Design review of a nanobody against a haloacid dehalogenase-like hydrolase

The surface this nanobody covers is an exposed loop and the helices around it, on a haloacid dehalogenase-like hydrolase sequence from Mycosphaerellales. It offers a mix of aromatic rings, methionines and polar groups. Every structure and binding effect described here is computed, and none has been measured.

Target sequence: MATSEKNVVFDVVGTLVGYEVLNEAIDKRMGDRLRAQGIEPSFMGYTWIEVAEREYTYLSMSGKYVTFAGCFEQLFWRILFKAGIVNARDFASTDDLTYIMEEGYMKLQLRPGAS

Starting nanobody, 126 residues: EVQLLESGGGLVQAGDSLRLSCAASGRTDSIYGIGWFRQAPGKEREFVAAIFWLEPDNYYADSVKGRFTISRDNAKNTVYLQMNSLKPEDTAIYYCAADTKKFAYTVDPAEDYDYWGQGTQVTVSS

Modelled complex:
Amino acid sequence: MATSEKNVVFDVVGTLVGYEVLNEAIDKRMGDRLRAQGIEPSFMGYTWIEVAEREYTYLSMSGKYVTFAGCFEQLFWRILFKAGIVNARDFASTDDLTYIMEEGYMKLQLRPGAS
Amino acid sequence: EVQLLESGGGLVQAGDSLRLSCAASGRTDSIYGIGWFRQAPGKEREFVAAIFWLEPDNYYADSVKGRFTISRDNAKNTVYLQMNSLKPEDTAIYYCAADTKKFAYTVDPAEDYDYWGQGTQVTVSS
């Protein structure tokens, strides 16, 4: 089954295909800090998406107006905690989150070759 | 800036269908989502439906779910609201609204939309 190879195409439930832009943003902003804790940025990105998809599915069955983007953004701190970073608010900041949302998440839709 | 123009409203009978259009012009590359709202006489404006470019799903108020369908024609910079099985309680002025602020957490607060059309009247007689 062929999937989009160069052009990242969001399917119905999200961004499972071609999320390297997100992983690159995490790496660029937080990669050294994450690796110092034994955490690969790509695993954080994968885990973050997987948890967001599950949480969003649950919320859309019970609360109809919450966006996937909002759900994804809210989970940042819990993902850090689940990765083993006990004091996530000492480790990262809202500026880190803002960078990743703008340079990673938002750019999943804007990948080249989508014209 | 962004300009929005609704069309397709009119007078119909209960059970009929109408298709509303929201044509966008100007800085349309700044639009991340379009919502439809409606306001009946003497009532507050209420959310009807929304479509967002970065979201996997479209969103509908419970009162219209299953009857209304929101869709997008990117080539024409136009969003449509297909309204089937219309009821007298659907009578209202329908407005389309654009979100240009990127990160919508929820889709139903009218204050999160920064550009608005003039509205189109839909009247459903019994």

Residues are numbered sequentially along each chain, not by an antibody scheme. In the starting model, the binder's CDR3 runs along target loop residues Tyr65 to Thr67 and reaches target Met101 and Met106. CDR2 sits against target Tyr56 and Thr67 to Ala69, and also touches target Met106. Each design is made from the best design so far and compared with it, and every edit is to the binder.

The first design changes Tyr59 to Arg in CDR2, where the tyrosine hydrogen bonds to target Tyr56 and rests against target Thr67. What this edit does is reduce predicted binding, so the starting design stays. The model cannot place the variant with confidence, which leaves no new contacts to read. Losing the ring and its hydrogen bond may cost more than arginine returns in this setting.

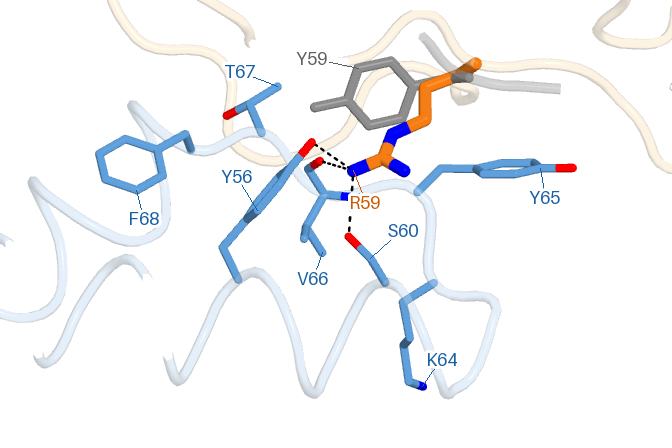
Tyr59 to Arg near target Tyr56 and Lys64 to Thr67, with the old side chain in gray, the new one in orange and target residues in blue. Throughout, dashed lines are the polar contacts of just the one model drawn; the text counts only contacts that most of the models share.

The next design combines Leu54 to Tyr, Tyr59 to Arg and Ala104 to Pro. Leu54 lies against target Met106, Tyr59 meets target Tyr56 and Thr67, and the backbone of Ala104 hydrogen bonds to target Thr67. With these edits in place, predicted binding rises sharply, and all three are carried forward. Tyr54 touches target Met106 and Gln109 and makes a backbone hydrogen bond to target Tyr105. Arg59 hydrogen bonds to the backbone of target Lys64 and Val66 and leans on target Tyr65, while Pro104 keeps the bond to Thr67. Arginine suits exposed backbone carbonyls, and proline may stiffen CDR3. No single edit can take the credit, but since Arg59 alone was a loss, its value appears to depend on its company.

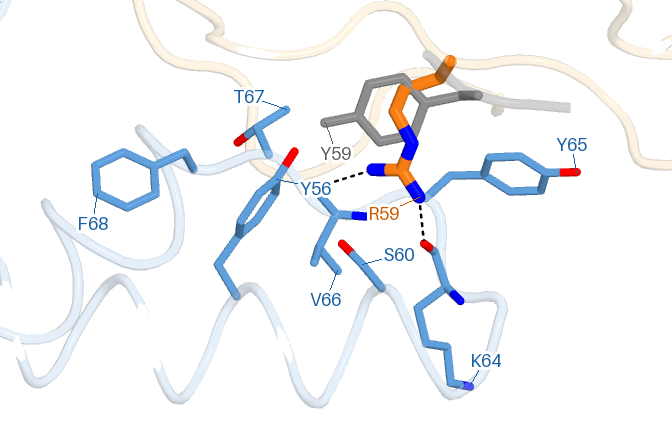
Tyr59 to Arg beside target Tyr56, Ser60 and Lys64 to Phe68.

Phe103 to Tyr adds a hydroxyl to a CDR3 ring that sits among target Ala69, Met101, Tyr105 and Met106. This variant's predicted affinity is far below that of the best design so far, and the edit is dropped. No reliable binding arrangement emerges. The likely reason is that this largely nonpolar site has no room or no partner for a hydroxyl.

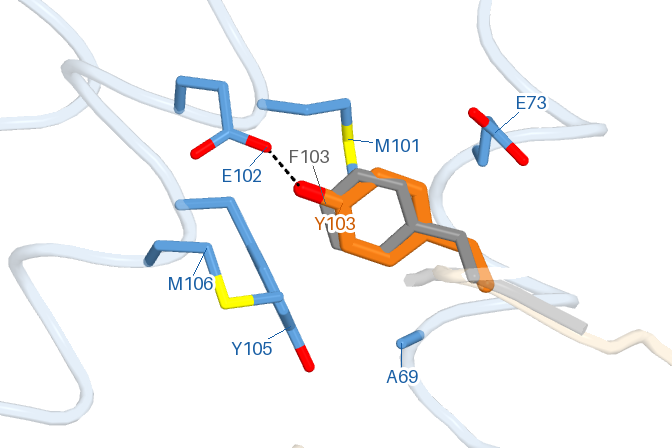
Phe103 to Tyr among target Ala69, Glu73, Met101, Glu102, Tyr105 and Met106.

Binder Tyr105 to Val shortens a CDR3 side chain that covers target Val66, Gly70 and Gln74, at a position whose backbone hydrogen bonds to target Thr67. Introduced into this binder, the edit is a predicted setback and is not kept. The backbone bonds survive, but the side-chain packing disappears, and binder Lys102 loses touch with target Met106. Valine is probably too short to reach the helix surface at Gly70.

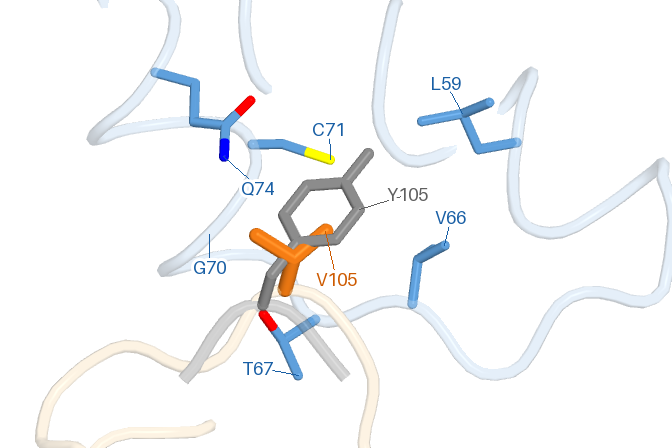
Binder Tyr105 to Val near target Val66, Thr67, Gly70, Cys71 and Gln74.

Tyr54 to Gln and Glu55 to Asp come together in CDR2. Tyr54 contacts target Tyr105, Met106 and Gln109, while Glu55 lies against target Thr67 and Phe68 and hydrogen bonds to the backbone of Phe68 and Ala69. With this pair, the modelled complex seems much more loosely bound, and neither edit is kept. Its geometry is too uncertain to show contacts. Glu55 appears to cap the start of a target helix, where free backbone NH groups welcome a carboxylate, and aspartate may fall short. The loss of the ring at 54 could matter just as much.

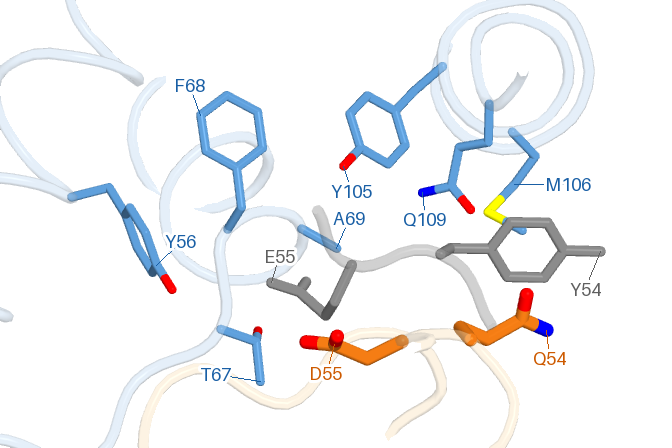
Tyr54 to Gln and Glu55 to Asp near target Thr67 to Ala69, Tyr105, Met106 and Gln109.

Another design makes the edits Tyr54 to Gly, Arg59 to Gly and Tyr105 to Leu. These binder residues touch, respectively, the target's Met106 region, its Lys64 to Val66 loop and its surface around Gly70. The effect is a large drop in predicted binding, so the set is discarded. The model finds no dependable placement. The glycines remove substantial side chains and may loosen CDR2, so the result says little about leucine itself.

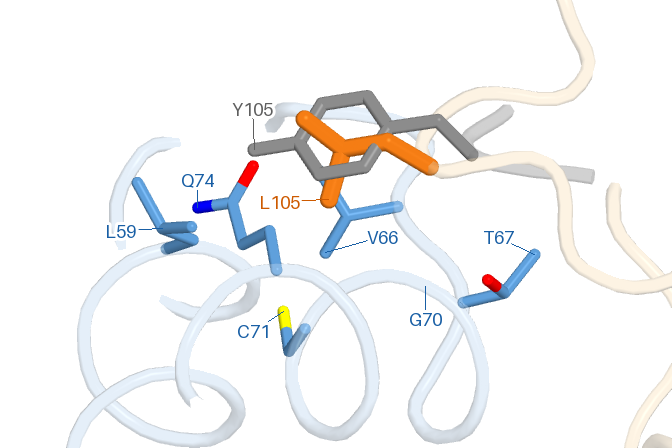
Binder Tyr105 to Leu near target Leu59, Val66, Thr67, Gly70, Cys71 and Gln74.

Tyr54 to Ile and Phe103 to Leu replace aromatic rings that both meet target Tyr105 and Met106, with Phe103 also reaching target Ala69 and Met101. With these edits in place, computed binding falls steeply, and both are set aside. Again the docking is uncertain. Greasy side chains alone may not satisfy this patch, since methionine packs well against flat rings, but the two edits cannot be separated.

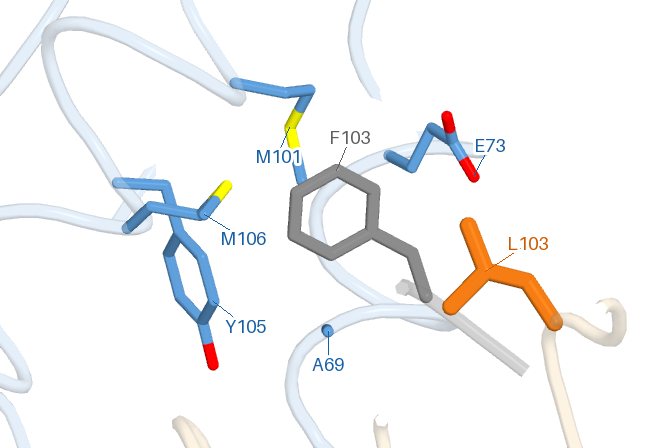
Phe103 to Leu, laid onto the earlier design's pose, with target Ala69, Glu73, Met101, Tyr105 and Met106.

Asp57 to Asn in CDR2 is paired with Thr106 to Tyr in CDR3. Asp57 hydrogen bonds to target Tyr56, and Thr106 touches target Tyr65 and Val66. This variant has higher predicted affinity than the best design so far, and both edits are carried forward. Asn57 now touches target Val8, binder Tyr106 rests on target Val66, and binder Tyr105 gives up a backbone hydrogen bond to target Thr67. Removing a charge at 57 or laying a larger side chain over the loop could help, though the contacts show no obvious gain.

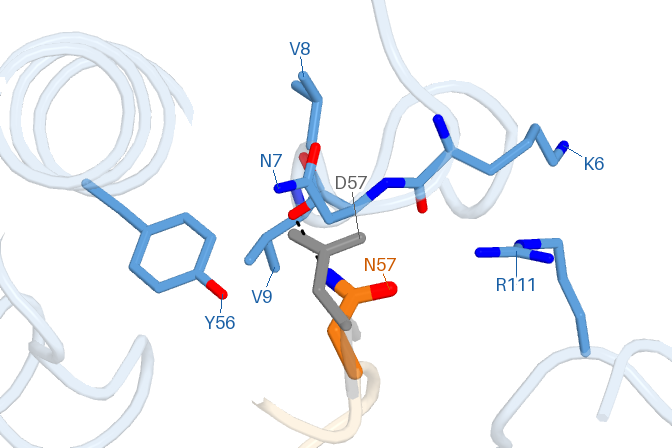
Asp57 to Asn near target Lys6 to Val9, Tyr56 and Arg111.

Asp108 to Gly removes a CDR3 side chain that lies against target Tyr65. In this binder, the edit is a major setback for predicted binding and is dropped. Gly108 has no lasting contact with the target. Elsewhere, binder Tyr54 picks up target Leu110 and binder Pro56 loses target Val9. Besides uncovering Tyr65, glycine may let CDR3 relax out of its binding shape.

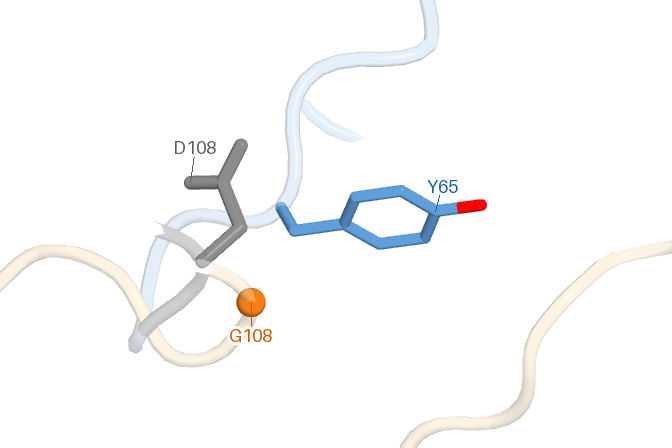
Asp108 to Gly beside target Tyr65.

Glu55 to His and Pro56 to Tyr alter neighbors in CDR2. Glu55 holds the backbone of target Phe68 and Ala69 and touches target Thr67, and Pro56 sits against target Val9 and Phe68. With these edits, the predicted complex seems far less tightly bound, and they are not kept. His55 retains only the contact with Thr67, and the new tyrosine meets target Phe10 instead. Losing the helix cap is a plausible cause, although replacing the proline may also reshape the loop.

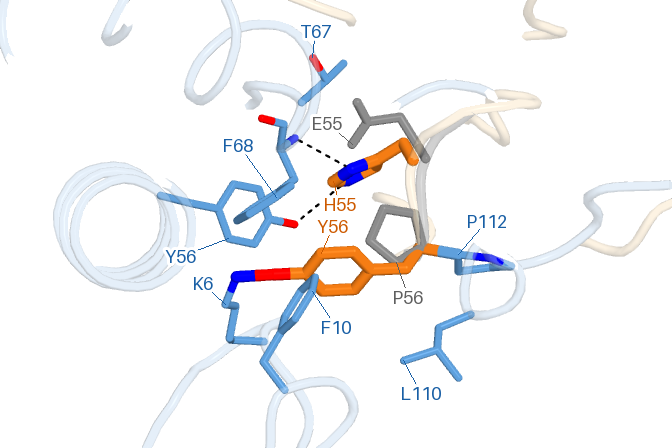
Glu55 to His and Pro56 to Tyr near target Phe10, Tyr56, Thr67 and Phe68.

Tyr54 to Arg, Asn57 to Tyr and Arg59 to Gly all fall in CDR2. Tyr54 meets target Tyr105 and Met106, Asn57 touches target Val8, and Arg59 bonds to target Ser60 and the Lys64 to Val66 backbone while leaning on Tyr65. What these edits do is cut predicted binding heavily, so none is retained. Arg54 still touches target Met106 but loses the backbone bond, Tyr57 lies on target Tyr56, and Gly59 holds nothing. Binder Pro56 loses target Val9, and binder Phe103 loses target Ala69 and Tyr105, which suggests that the disturbance spreads beyond the edited positions.

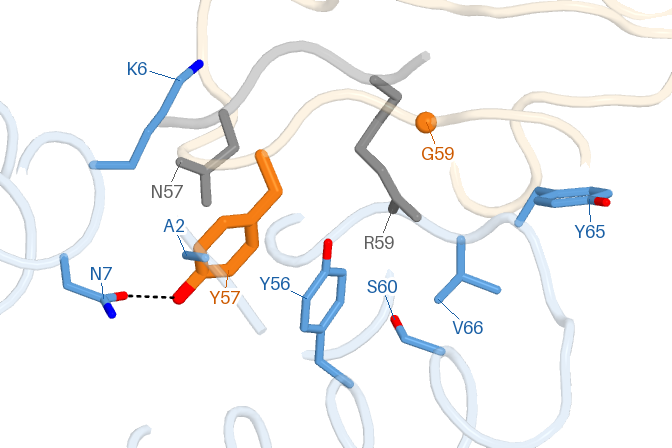
Asn57 to Tyr and Arg59 to Gly near target Lys6, Asn7, Tyr56, Ser60, Tyr65 and Val66.

Tyr54 to Lys is tried alone, at the position that covers target Met106 and makes a backbone hydrogen bond to target Tyr105. With lysine in place, predicted binding falls a long way, and tyrosine stays. Lys54 keeps both contacts and adds a hydrogen bond to the Met106 backbone, while binder Pro56 loses target Val9. The contacts do not explain so large a loss. A flexible, charged chain may simply be a poor substitute for a ring against methionine.

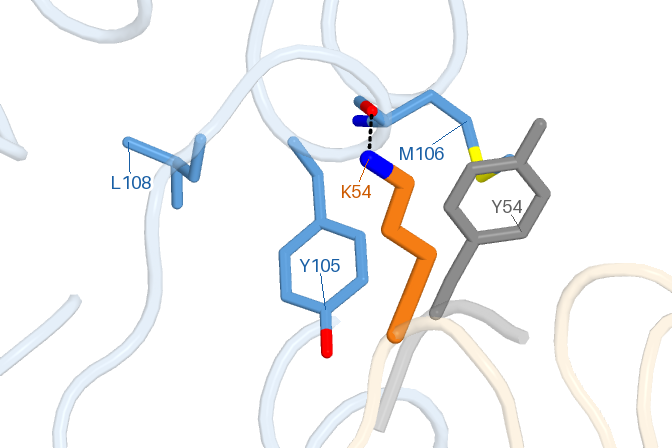
Tyr54 to Lys beside target Tyr105, Met106 and Leu108.

Tyr54 to Asp and Glu55 to Val change the residue on target Tyr105 and Met106 and the residue on target Thr67 to Ala69. The variant's computed affinity is greatly decreased relative to the best design so far, and it is discarded. No trustworthy complex is obtained. Aspartate brings charge to a nonpolar patch and valine cannot cap a helix, so either could be responsible.

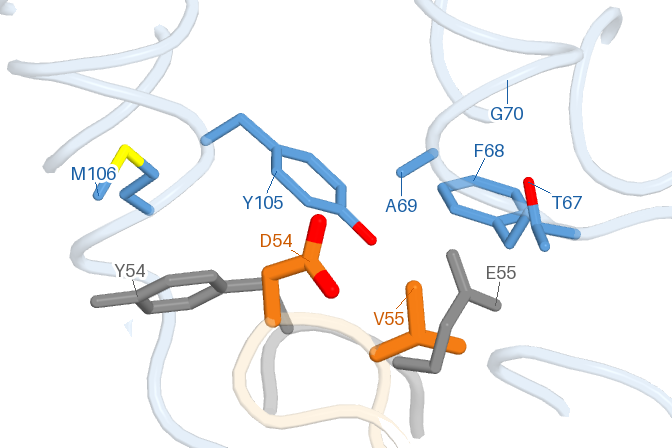
Tyr54 to Asp and Glu55 to Val, laid onto the earlier design's pose, with target Thr67 to Gly70, Tyr105 and Met106.

Binder Tyr105 to Met replaces the ring that now covers target Val66, Gly70, Cys71 and Gln74, where the backbone pairs with target Thr67. Introduced into this binder, the edit is a predicted improvement and is carried forward. Met105 keeps the backbone pairing and settles against Gly70 and Cys71. Binder Tyr106 gains contact with target Lys64, while binder Pro56 loses target Val9. Methionine has the reach that valine lacks, and it may fit this surface more easily than a rigid ring.

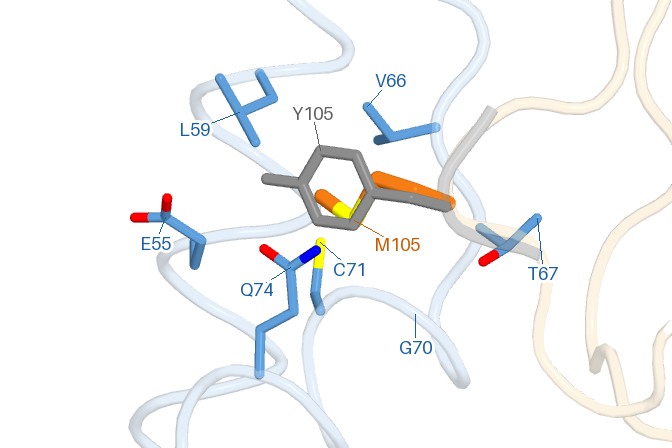
Binder Tyr105 to Met near target Leu59, Val66, Thr67, Gly70, Cys71 and Gln74.

Tyr32 to Phe edits a CDR1 residue that touched target Met106 in the starting design but no longer makes a consistent contact. With this edit, the modelled complex seems about as tightly bound, and tyrosine is left in place. Phe32 also stays clear of the target, which probably explains why the hydroxyl matters little.

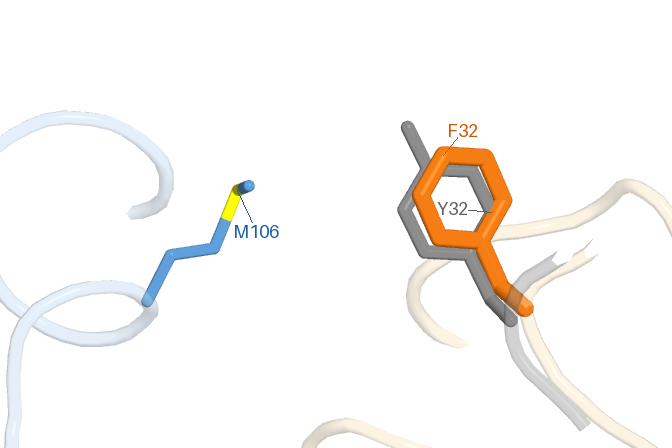
Tyr32 to Phe near target Met106.

Tyr54 to Phe and binder Tyr106 to Phe each remove a hydroxyl. Tyr54 contacts target Tyr105 and Met106, and binder Tyr106 lies on target Lys64 and Val66. What this pair does is reduce predicted binding severely, so both tyrosines stay. The phenylalanines keep those contacts, and Phe54 adds target Gln109 and Leu110, so the contacts leave the loss unexplained. At least one hydroxyl seems to matter, perhaps through solvation or loop shape.

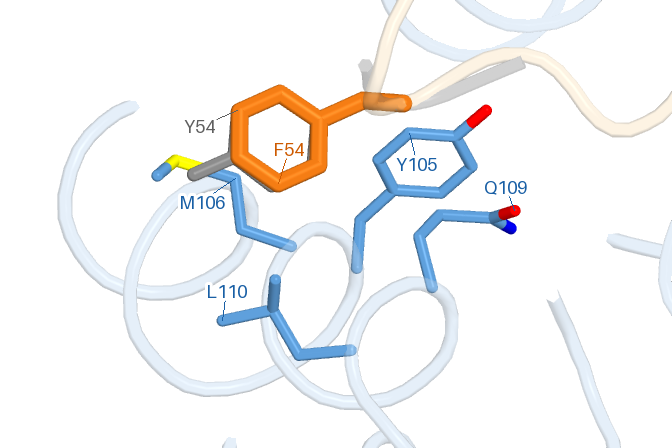
Tyr54 to Phe near target Tyr105, Met106, Gln109 and Leu110.

The best design overall carries Leu54 to Tyr, Asp57 to Asn, Tyr59 to Arg, Ala104 to Pro, Tyr105 to Met and Thr106 to Tyr. It is predicted to bind far better than the starting design, and its interface is modelled with confidence. In that model, binder Asn57 hydrogen bonds to target Tyr56, and binder Lys102 forms a salt bridge with target Glu102.

Final sequence: EVQLLESGGGLVQAGDSLRLSCAASGRTDSIYGIGWFRQAPGKEREFVAAIFWYEPNNRYADSVKGRFTISRDNAKNTVYLQMNSLKPEDTAIYYCAADTKKFPMYVDPAEDYDYWGQGTQVTVSS

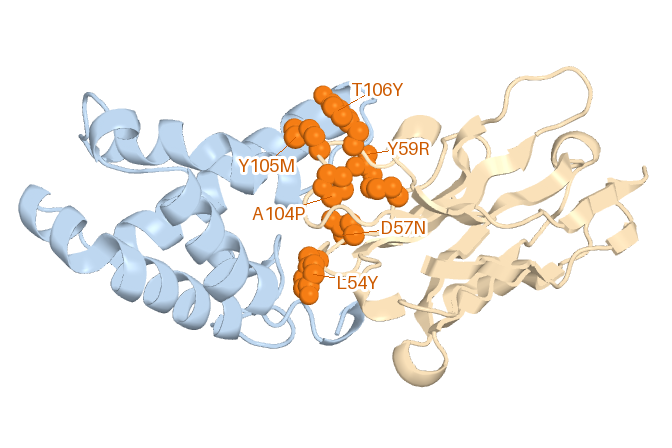
The whole final complex, with the target in pale blue, the binder in pale orange and the side chains that differ from the start as orange spheres.

For this target, the predictions favor a CDR3 whose backbone, at binder positions 104, 105 and 107, hydrogen bonds to the target's Tyr65 to Thr67 loop. Around that pairing they favor binder Phe103 in the nonpolar site by target Met101 and Met106, a long, flexible methionine at 105 over target Gly70 and Cys71, and Asp108 against target Tyr65, which framework Phe47 also touches. In CDR2 they favor tyrosine at 54 on target Met106 and glutamate at 55 against the backbone of target Phe68 and Ala69, although Glu55 was never changed alone. Binder Arg59 on the loop's backbone is favored only alongside Tyr54 and Pro104, and binder Asn57 and Tyr106 are supported as a pair.

The predictions argue against a hydroxyl at binder position 103, a short valine at 105, glycine at 108, lysine at 54, and stripping the hydroxyls from 54 and 106 together. Every design that replaces Tyr54 or Glu55 is predicted to bind much more weakly, even when most contacts survive, so both are best left alone.